User: The target is a phospholipase D family protein from Burkholderia glumae: MLSVIDSARSELDVAAYELTNRHIVTHLMARARAGVQVRVVLDRSQLDGRGSKLPELAAAGIPVRIDLAVPLMHDKFIVADRDTTQTGSMNYTQAGALHNAENVLVIWHHAAVAAAAFSAWTKLWDESQPYPGRQ

The starting antibody Fv, numbered sequentially along each chain: VH: EVQLVESGGGLVQPGGSLRLSCAASGYTFTDYWIHWVRQAPGKGLEWIGGIDPDDGVAIFSPKFKGRFTISADTSKNTAYLQMNSLRAEDTAVYYCARLNLRKGFDYWGQGTLVTVSS VL: DIQMTQSPSSLSASVGDRVTITCRASSSIDGIFLHWYQQKPGKAPKLLIYSGSSLESGVPSRFSGSRSGTDFTLTISSLQPEDFATYYCQQTNVPPTFGQGTKVEIK

Modelled complex:
């Protein structure tokens, strides 16, 4: 999981139902500080405030959008550099990383799979509203 | 019942320092950001900064960066506002408030008065 | 940073009057990030309306929030004696910012 994030040299495109794990967020912010284009789409439930890292991502200058176009955006995947894809059942929470029975699939350096995942990610991004609310 | 209680206000000389406390109860402290907001006599609300107690990440209004710091102690369910190099214009009632991302600042403390005067 | 501008800065009204307060953001924001607070003298602010139009628990139905174009509006349909207070709008993007307030006074 963190290895895909840390591998990114040009861009990271993240879709998450839940993103509350401080280690994942710290690594995303580190890639952004290193000049990687980081973008995050989250489900509307992240507005409930419990454990959300939405304000600190926004404070770090990472573009974040909330999918308000659907009742539930349950996707959990990362596209790195448009050539690497991570997907699976795991939410990006502390429980998902440490306690739950989850699976994660990483497809390294596979442009055709990454292009399909990026197309799916772009659909989510285009339908989502910016936090902090620009657009 | 969610409660926030500020303490530590008082009279301080220009150039002095003061630490305010915000004791939280009635909810899981690490689940919500705590923000500091002040109000000078007869004036509006002014946001100072906030902290995520889960990881200690703080954000600040640029106006206060360098003079004020925010910290949290999860063993005491308490957030702190450390104010340094105080000036007369820092005289205000200081509030802490809990951020609910859906509702805004849903709970506020009663406020604590800081007076900066010779 | 998104600046919030309230109008009017103060108003005088009688019990039973309809009162309208407007808040405009310097950049477009989604209404889910716009909230209204009531503050009585000597008291902390109290959340009144959240996410543009949702009433906080215990808030009377005479209070409502709405949006018209780029302006967010707080309306008190029939002003009561307990409604004389100062009202603030706030946006909660980063950094959060408040309007300068609107004081509602008797007559």

Reply: All structures and binding effects here are computational predictions, with no experimental measurements behind them.

User: Heavy-chain Val57 packs on target Glu56, light-chain Ser28 has no steady contact, and light-chain Val94 in CDR-L3 rests on target Pro55, Ala58, Ala59 and Tyr131. Would heavy-chain V57I with light-chain S28A and V94I likely compromise the binder's hold?

Reply: Yes, the predicted hold loosens, so the starting design remains the incumbent. Ile57 still meets Glu56 and Ala28 makes no steady contact, but Ile94 only grazes target Pro55 and Pro132. Light-chain Thr92 also loses its backbone hydrogen bond to Tyr131. Ile94 may fit poorly, though no change is isolated.

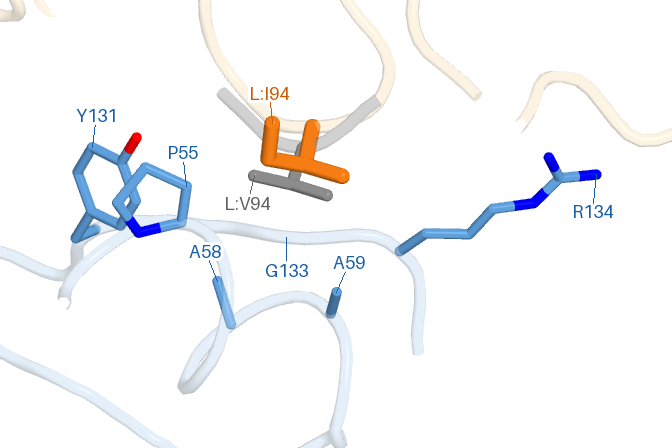
Light-chain V94I near target Pro55, Ala58, Ala59 and Tyr131, with the old side chain gray, the new one orange and target residues blue. Only one of the repeated predictions is pictured each time, with dashes for its possible hydrogen bonds; the description keeps to bonds found in a majority of the models.

User: Does light-chain V94Y alone, at that same patch, make this a better binder?

Reply: No, it is predicted to be a worse one, with no reliable pose. The aromatic ring is probably too bulky for the space.

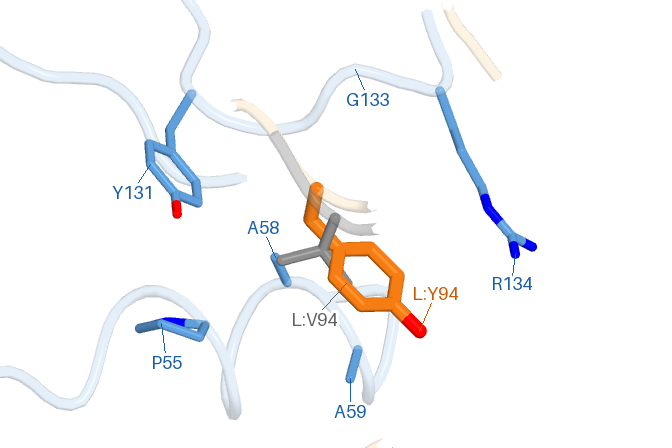
Light-chain V94Y near target Pro55, Ala58, Ala59 and Tyr131.

User: Heavy-chain Tyr32 in CDR-H1 lies against target Gly49 and Arg50. Can Y32F be regarded as beneficial?

Reply: No, it is predicted to be inconsequential, and the incumbent stays. Phe32 keeps only Gly49, and light-chain Val94 slips off target Tyr131. The hydroxyl apparently contributes little.

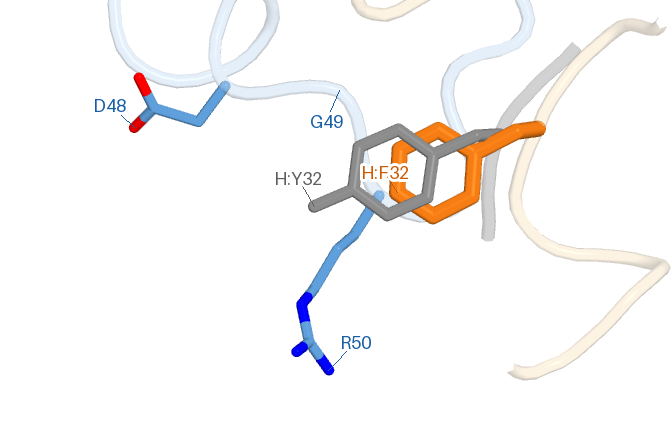
Heavy-chain Y32F beside target Asp48, Gly49 and Arg50.

User: Heavy-chain Asp55 in CDR-H2 packs on target Arg22 and forms a salt bridge with Lys53, close to the like-charged Glu56. In the light chain, Ile29 has no steady contact and Ile32 brushes target Leu47 and Leu68. Is heavy-chain D55V with light-chain I29T and I32Y likely to strengthen binding?

Reply: No, it probably weakens it greatly, and no dependable pose emerges. Losing the salt bridge or disturbing CDR-L1 could each be responsible.

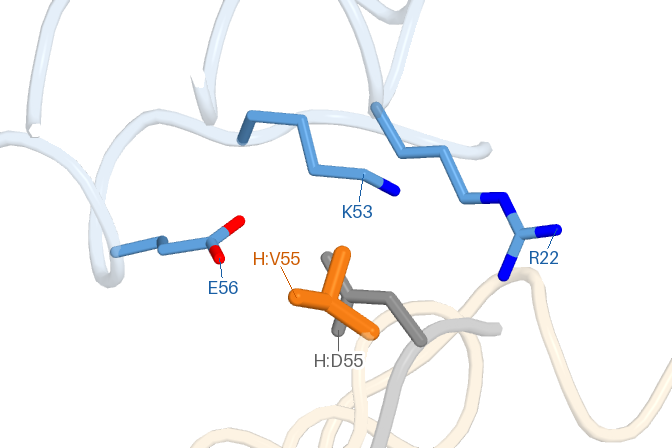
Heavy-chain D55V near target Arg22, Lys53 and Glu56.

User: Light-chain Asn93 packs on target Pro132, next to Val94 on its patch. Summarise the binding consequence of light-chain N93Y with V94L.

Reply: Enhanced binding is predicted, making this the incumbent. Tyr93 lies against target Tyr131 and Pro132. Leu94 packs on Pro55, Ala59 and Tyr131 and forms a backbone-to-backbone hydrogen bond with Pro132. Heavy-chain Ile59 reaches target Ala59, while heavy-chain Asp55 leaves Arg22. The pair probably covers this nonpolar surface better, though their shares are not separated here.

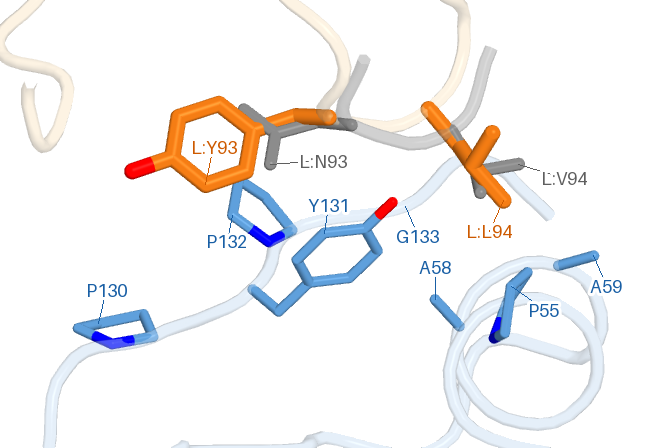
Light-chain N93Y and V94L among target Pro55, Ala59, Tyr131 and Pro132.

User: The backbone of light-chain Thr92 hydrogen-bonds to target Tyr131. Would T92L likely compromise the hold?

Reply: Yes, the modelled hold weakens. Leu92 merely skims target Pro132. Light-chain Tyr93 loses Tyr131, and Leu94 loses Pro55 and its bond to Pro132. CDR-L3 seems to shift here, and heavy-chain gains, including an Asp55 salt bridge to target Lys53, do not compensate.

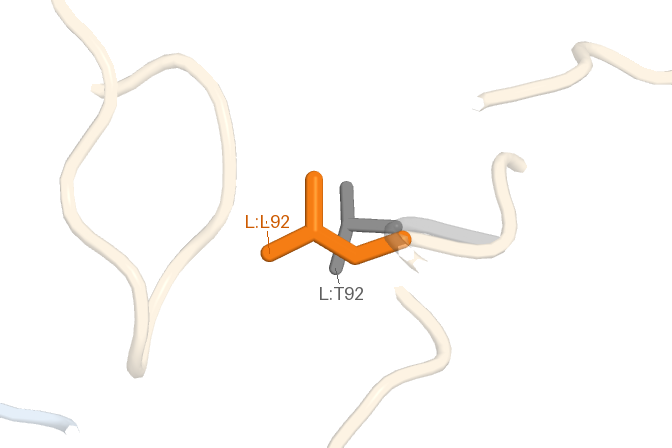
Light-chain T92L, with no target residue close enough to draw.

User: Heavy-chain Asp31 packs on target Arg50 and bonds backbone to backbone with Gly51, while light-chain Tyr93 rests on target Tyr131 and Pro132. Does heavy-chain D31Y with light-chain Y93L make a better binder?

Reply: No, a far worse one in the predictions. Tyr31 keeps the old contacts and hydrogen-bonds to Arg50, and Leu93 touches target Tyr131, Pro132 and Gly133. However, light-chain residues 92 and 94 lose their backbone bonds to that loop. This may matter, as may removing an acid beside Arg50, but neither change is tested alone.

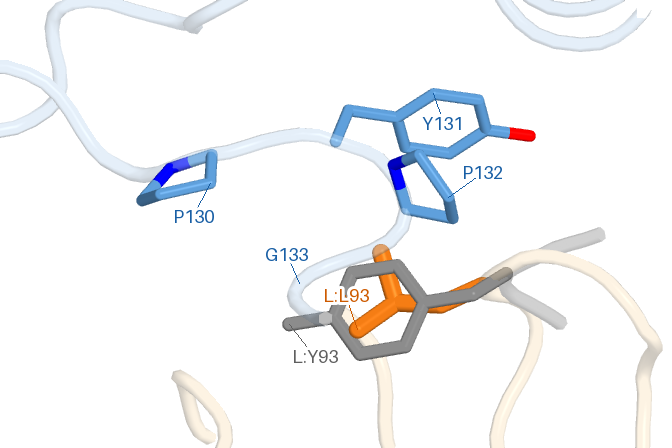
Light-chain Y93L along target Pro130, Tyr131, Pro132 and Gly133.

User: Light-chain Asp30 in CDR-L1 lightly touches target Leu68 and Gln129. Can D30L be regarded as beneficial?

Reply: Yes, it is predicted to be beneficial and becomes the incumbent. Leu30 packs against Gln129. It probably supplies useful nonpolar surface where the aspartate's charge had no partner.

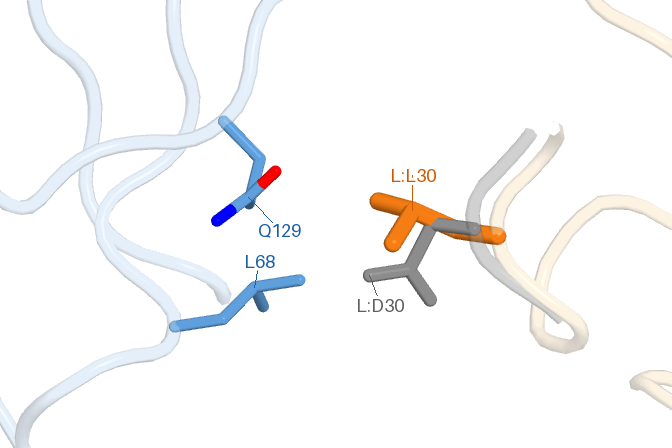
Light-chain D30L near target Leu68 and Gln129.

User: Light-chain Thr92 still bonds through its backbone to target Tyr131. On this incumbent, is T92L likely to strengthen binding?

Reply: No, it probably weakens it, although Leu92 keeps that bond. Light-chain Phe33 loses target Ile66 and heavy-chain Asp31 stops packing on Gly51, while light-chain Leu94 gains Ala58 and heavy-chain Asp55 pairs with Lys53. These mixed shifts offer no clear explanation.

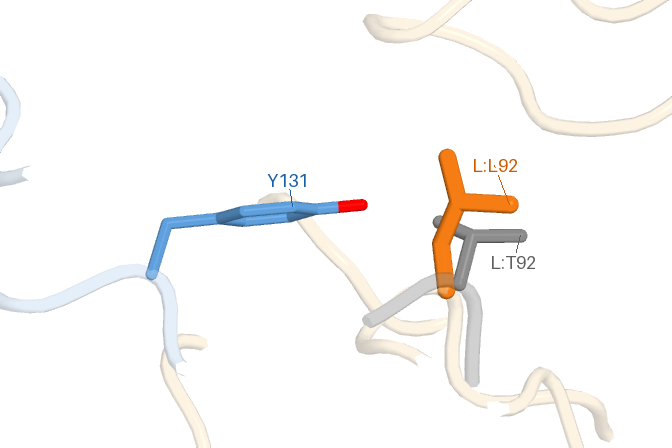
Light-chain T92L beside target Tyr131.

User: Summarise the binding consequence of light-chain T92D, at the same position by target Tyr131.

Reply: Sharply reduced binding is predicted, without a trustworthy pose. A charge may be poorly tolerated at this point in CDR-L3.

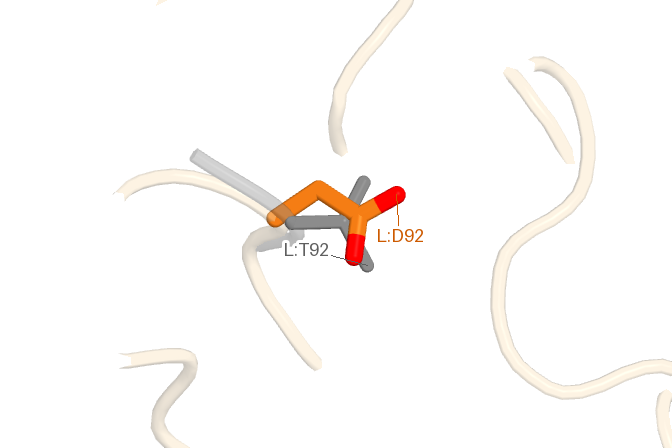
Light-chain T92D, with no target residue near enough to show.

User: In the incumbent, light-chain Leu94 packs on target Pro55. Would reverting it with L94V likely compromise the hold?

Reply: Yes, severely, according to the model. Yet Val94 touches target Pro55, Ala58 and Ala59, and heavy-chain Asp31 and Asp55 gain salt bridges to Arg50 and Lys53. The packing of Asp31 on Gly51 and of light-chain Phe33 on Ile66 disappears. The contacts hardly explain so large a drop, but this single change shows that leucine matters here, perhaps through its longer reach and later branch point.

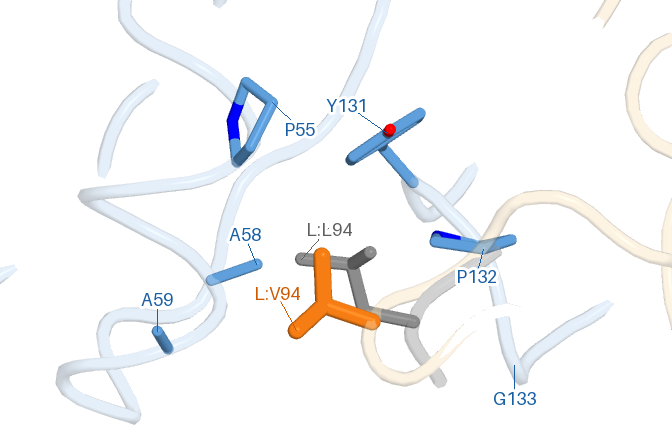
Light-chain L94V near target Pro55, Ala58, Ala59 and Tyr131.

User: Heavy-chain Thr30 has no steady contact, heavy-chain Asp52 forms a salt bridge with target Lys53 near Glu56, and light-chain Thr92 bonds to target Tyr131. Does heavy-chain T30Y and D52N with light-chain T92L make a better binder?

Reply: No, the prediction is a worse one. Tyr30 only brushes target Gly51. Asn52 hydrogen-bonds to Glu56 and the Ser52 backbone, which heavy-chain Trp33 now bonds to as well, and Leu92 keeps its bond. Heavy-chain Asp31 stops packing on Arg50 and Gly51, possibly disturbed by the neighbouring tyrosine. T92L, unfavourable alone, may also contribute.

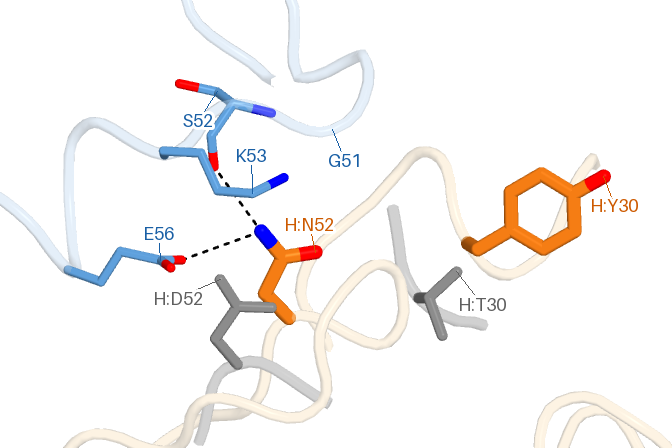
Heavy-chain D52N and T30Y near target Gly51, Ser52, Lys53 and Glu56.

User: Light-chain Pro95 grazes target Gln135. Can P95S be regarded as beneficial?

Reply: No, it is predicted to be highly detrimental, with no reliable pose. Since proline contributes so little contact, its likely role is to hold CDR-L3 in shape.

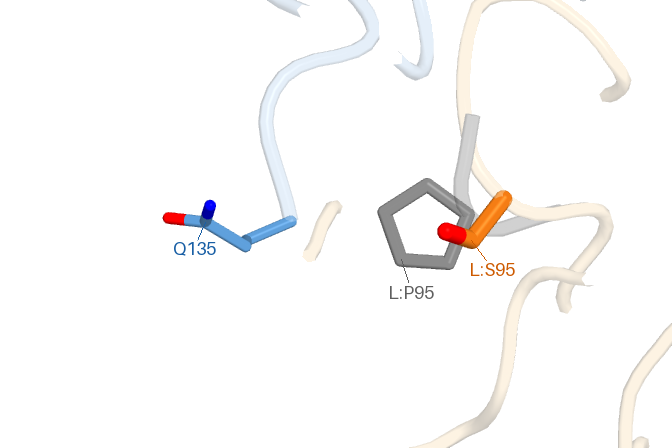
Light-chain P95S, laid onto the incumbent's pose, near target Gln135.

User: Heavy-chain Leu99 in CDR-H3 has no steady contact, heavy-chain Asp52 pairs with target Lys53, and light-chain Thr92 bonds to target Tyr131. Is heavy-chain D52N and L99G with light-chain T92L likely to strengthen binding?

Reply: Yes, likely, and this becomes the incumbent. Asn52 again bonds to target Ser52 and Glu56, Trp33 bonds to Ser52, and Leu92 retains its bond. Heavy-chain Asp54 and Asp55 pack on Gly51 and Lys53, while light-chain Leu94 leaves Pro55. The amide plausibly relieves repulsion from Glu56, but D52N and T92L also appeared in a variant that fared worse. The difference lies in adding L99G, omitting T30Y, or both. Gly99 has no steady contact, so any benefit is probably indirect, perhaps letting CDR-H3 settle.

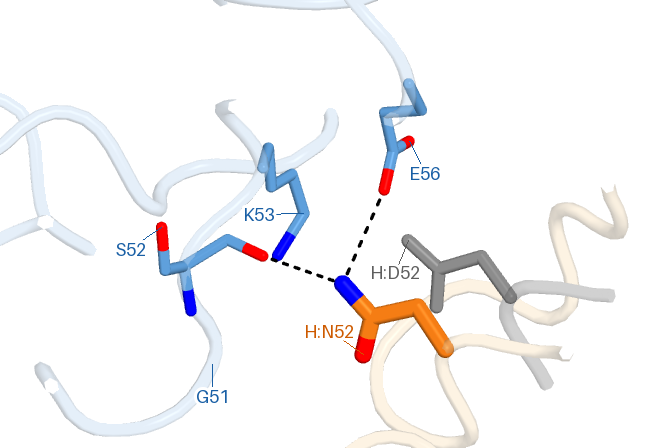
Heavy-chain D52N beside target Gly51, Ser52, Lys53 and Glu56.

User: Heavy-chain Asn100 packs on target Asp48, light-chain Phe33 on target Leu47 and Tyr131, and light-chain Leu94 now on target Ala58, Ala59, Tyr131 and Gly133. Summarise the binding consequence of heavy-chain N100F with light-chain F33N and L94Q.

Reply: Greatly reduced binding is expected, so the incumbent stands. Phe100 spreads over target Asp48, Gly49 and Arg50, but Asn33 has no steady contact and Gln94 only skims Pro132, Gly133 and Arg134. Heavy-chain Leu101 also loses its backbone bond to target Leu47. Making the nonpolar light-chain anchors polar is the likely cost, though no change is isolated.

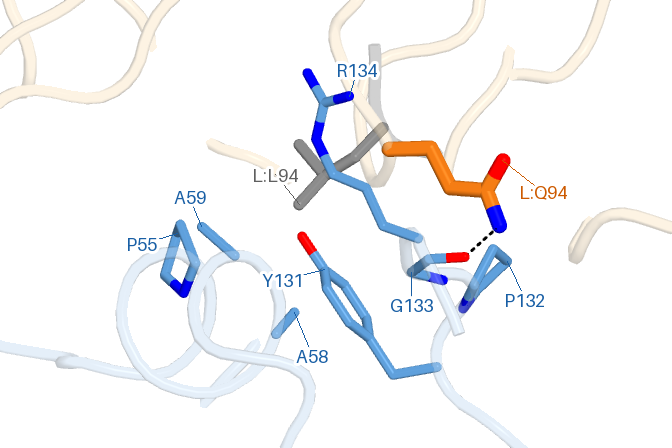
Light-chain L94Q near target Ala58, Ala59, Tyr131 and Gly133.

User: Which design is best overall, and what does this target want from a binder?

Reply: The best carries heavy-chain D52N and L99G with light-chain D30L, T92L, N93Y and V94L. It is predicted to bind far better than the start, with a confidently modelled interface.

Its sequence: VH: EVQLVESGGGLVQPGGSLRLSCAASGYTFTDYWIHWVRQAPGKGLEWIGGINPDDGVAIFSPKFKGRFTISADTSKNTAYLQMNSLRAEDTAVYYCARGNLRKGFDYWGQGTLVTVSS VL: DIQMTQSPSSLSASVGDRVTITCRASSSILGIFLHWYQQKPGKAPKLLIYSGSSLESGVPSRFSGSRSGTDFTLTISSLQPEDFATYYCQQLYLPPTFGQGTKVEIK

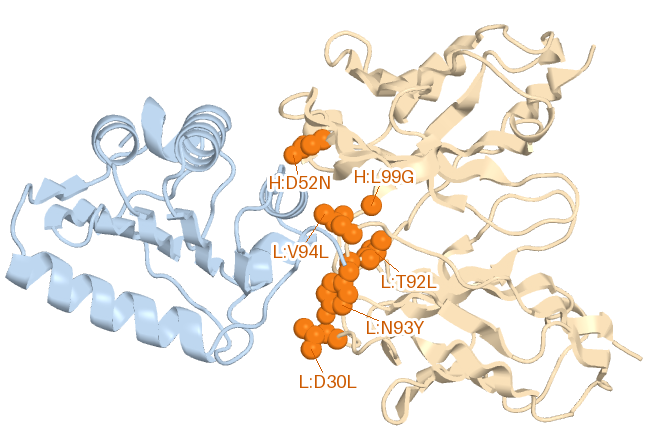
The final complex, with the target pale blue, the binder pale orange and side chains that differ from the start as orange spheres.

The predictions favour nonpolar and aromatic cover around target Leu47, Pro55, Ala58, Ala59 and Tyr131, supplied by light-chain Phe33, Tyr93 and Leu94 and heavy-chain Trp33 and Leu101. Single changes support leucine at light-chain 94 and at light-chain 30, against target Gln129. Backbone bonds from heavy-chain Leu101 and Arg102 to target Leu47, and from light-chain 92 to Tyr131, complete this region.

At the charged edge, the favoured design sets heavy-chain Asp31 against target Arg50, Asp54 against Lys53 and Arg102 against Asp48. Neutral heavy-chain Asn52 bonds to target Ser52 and Glu56, though its benefit, like that of heavy-chain Gly99, appears only in combination.

The predictions argue against tyrosine or a return to valine at light-chain 94, aspartate at light-chain 92 and serine in place of light-chain Pro95. Polar replacements for light-chain Phe33 and Leu94 are suspect too, and light-chain T92L is unfavourable on its own.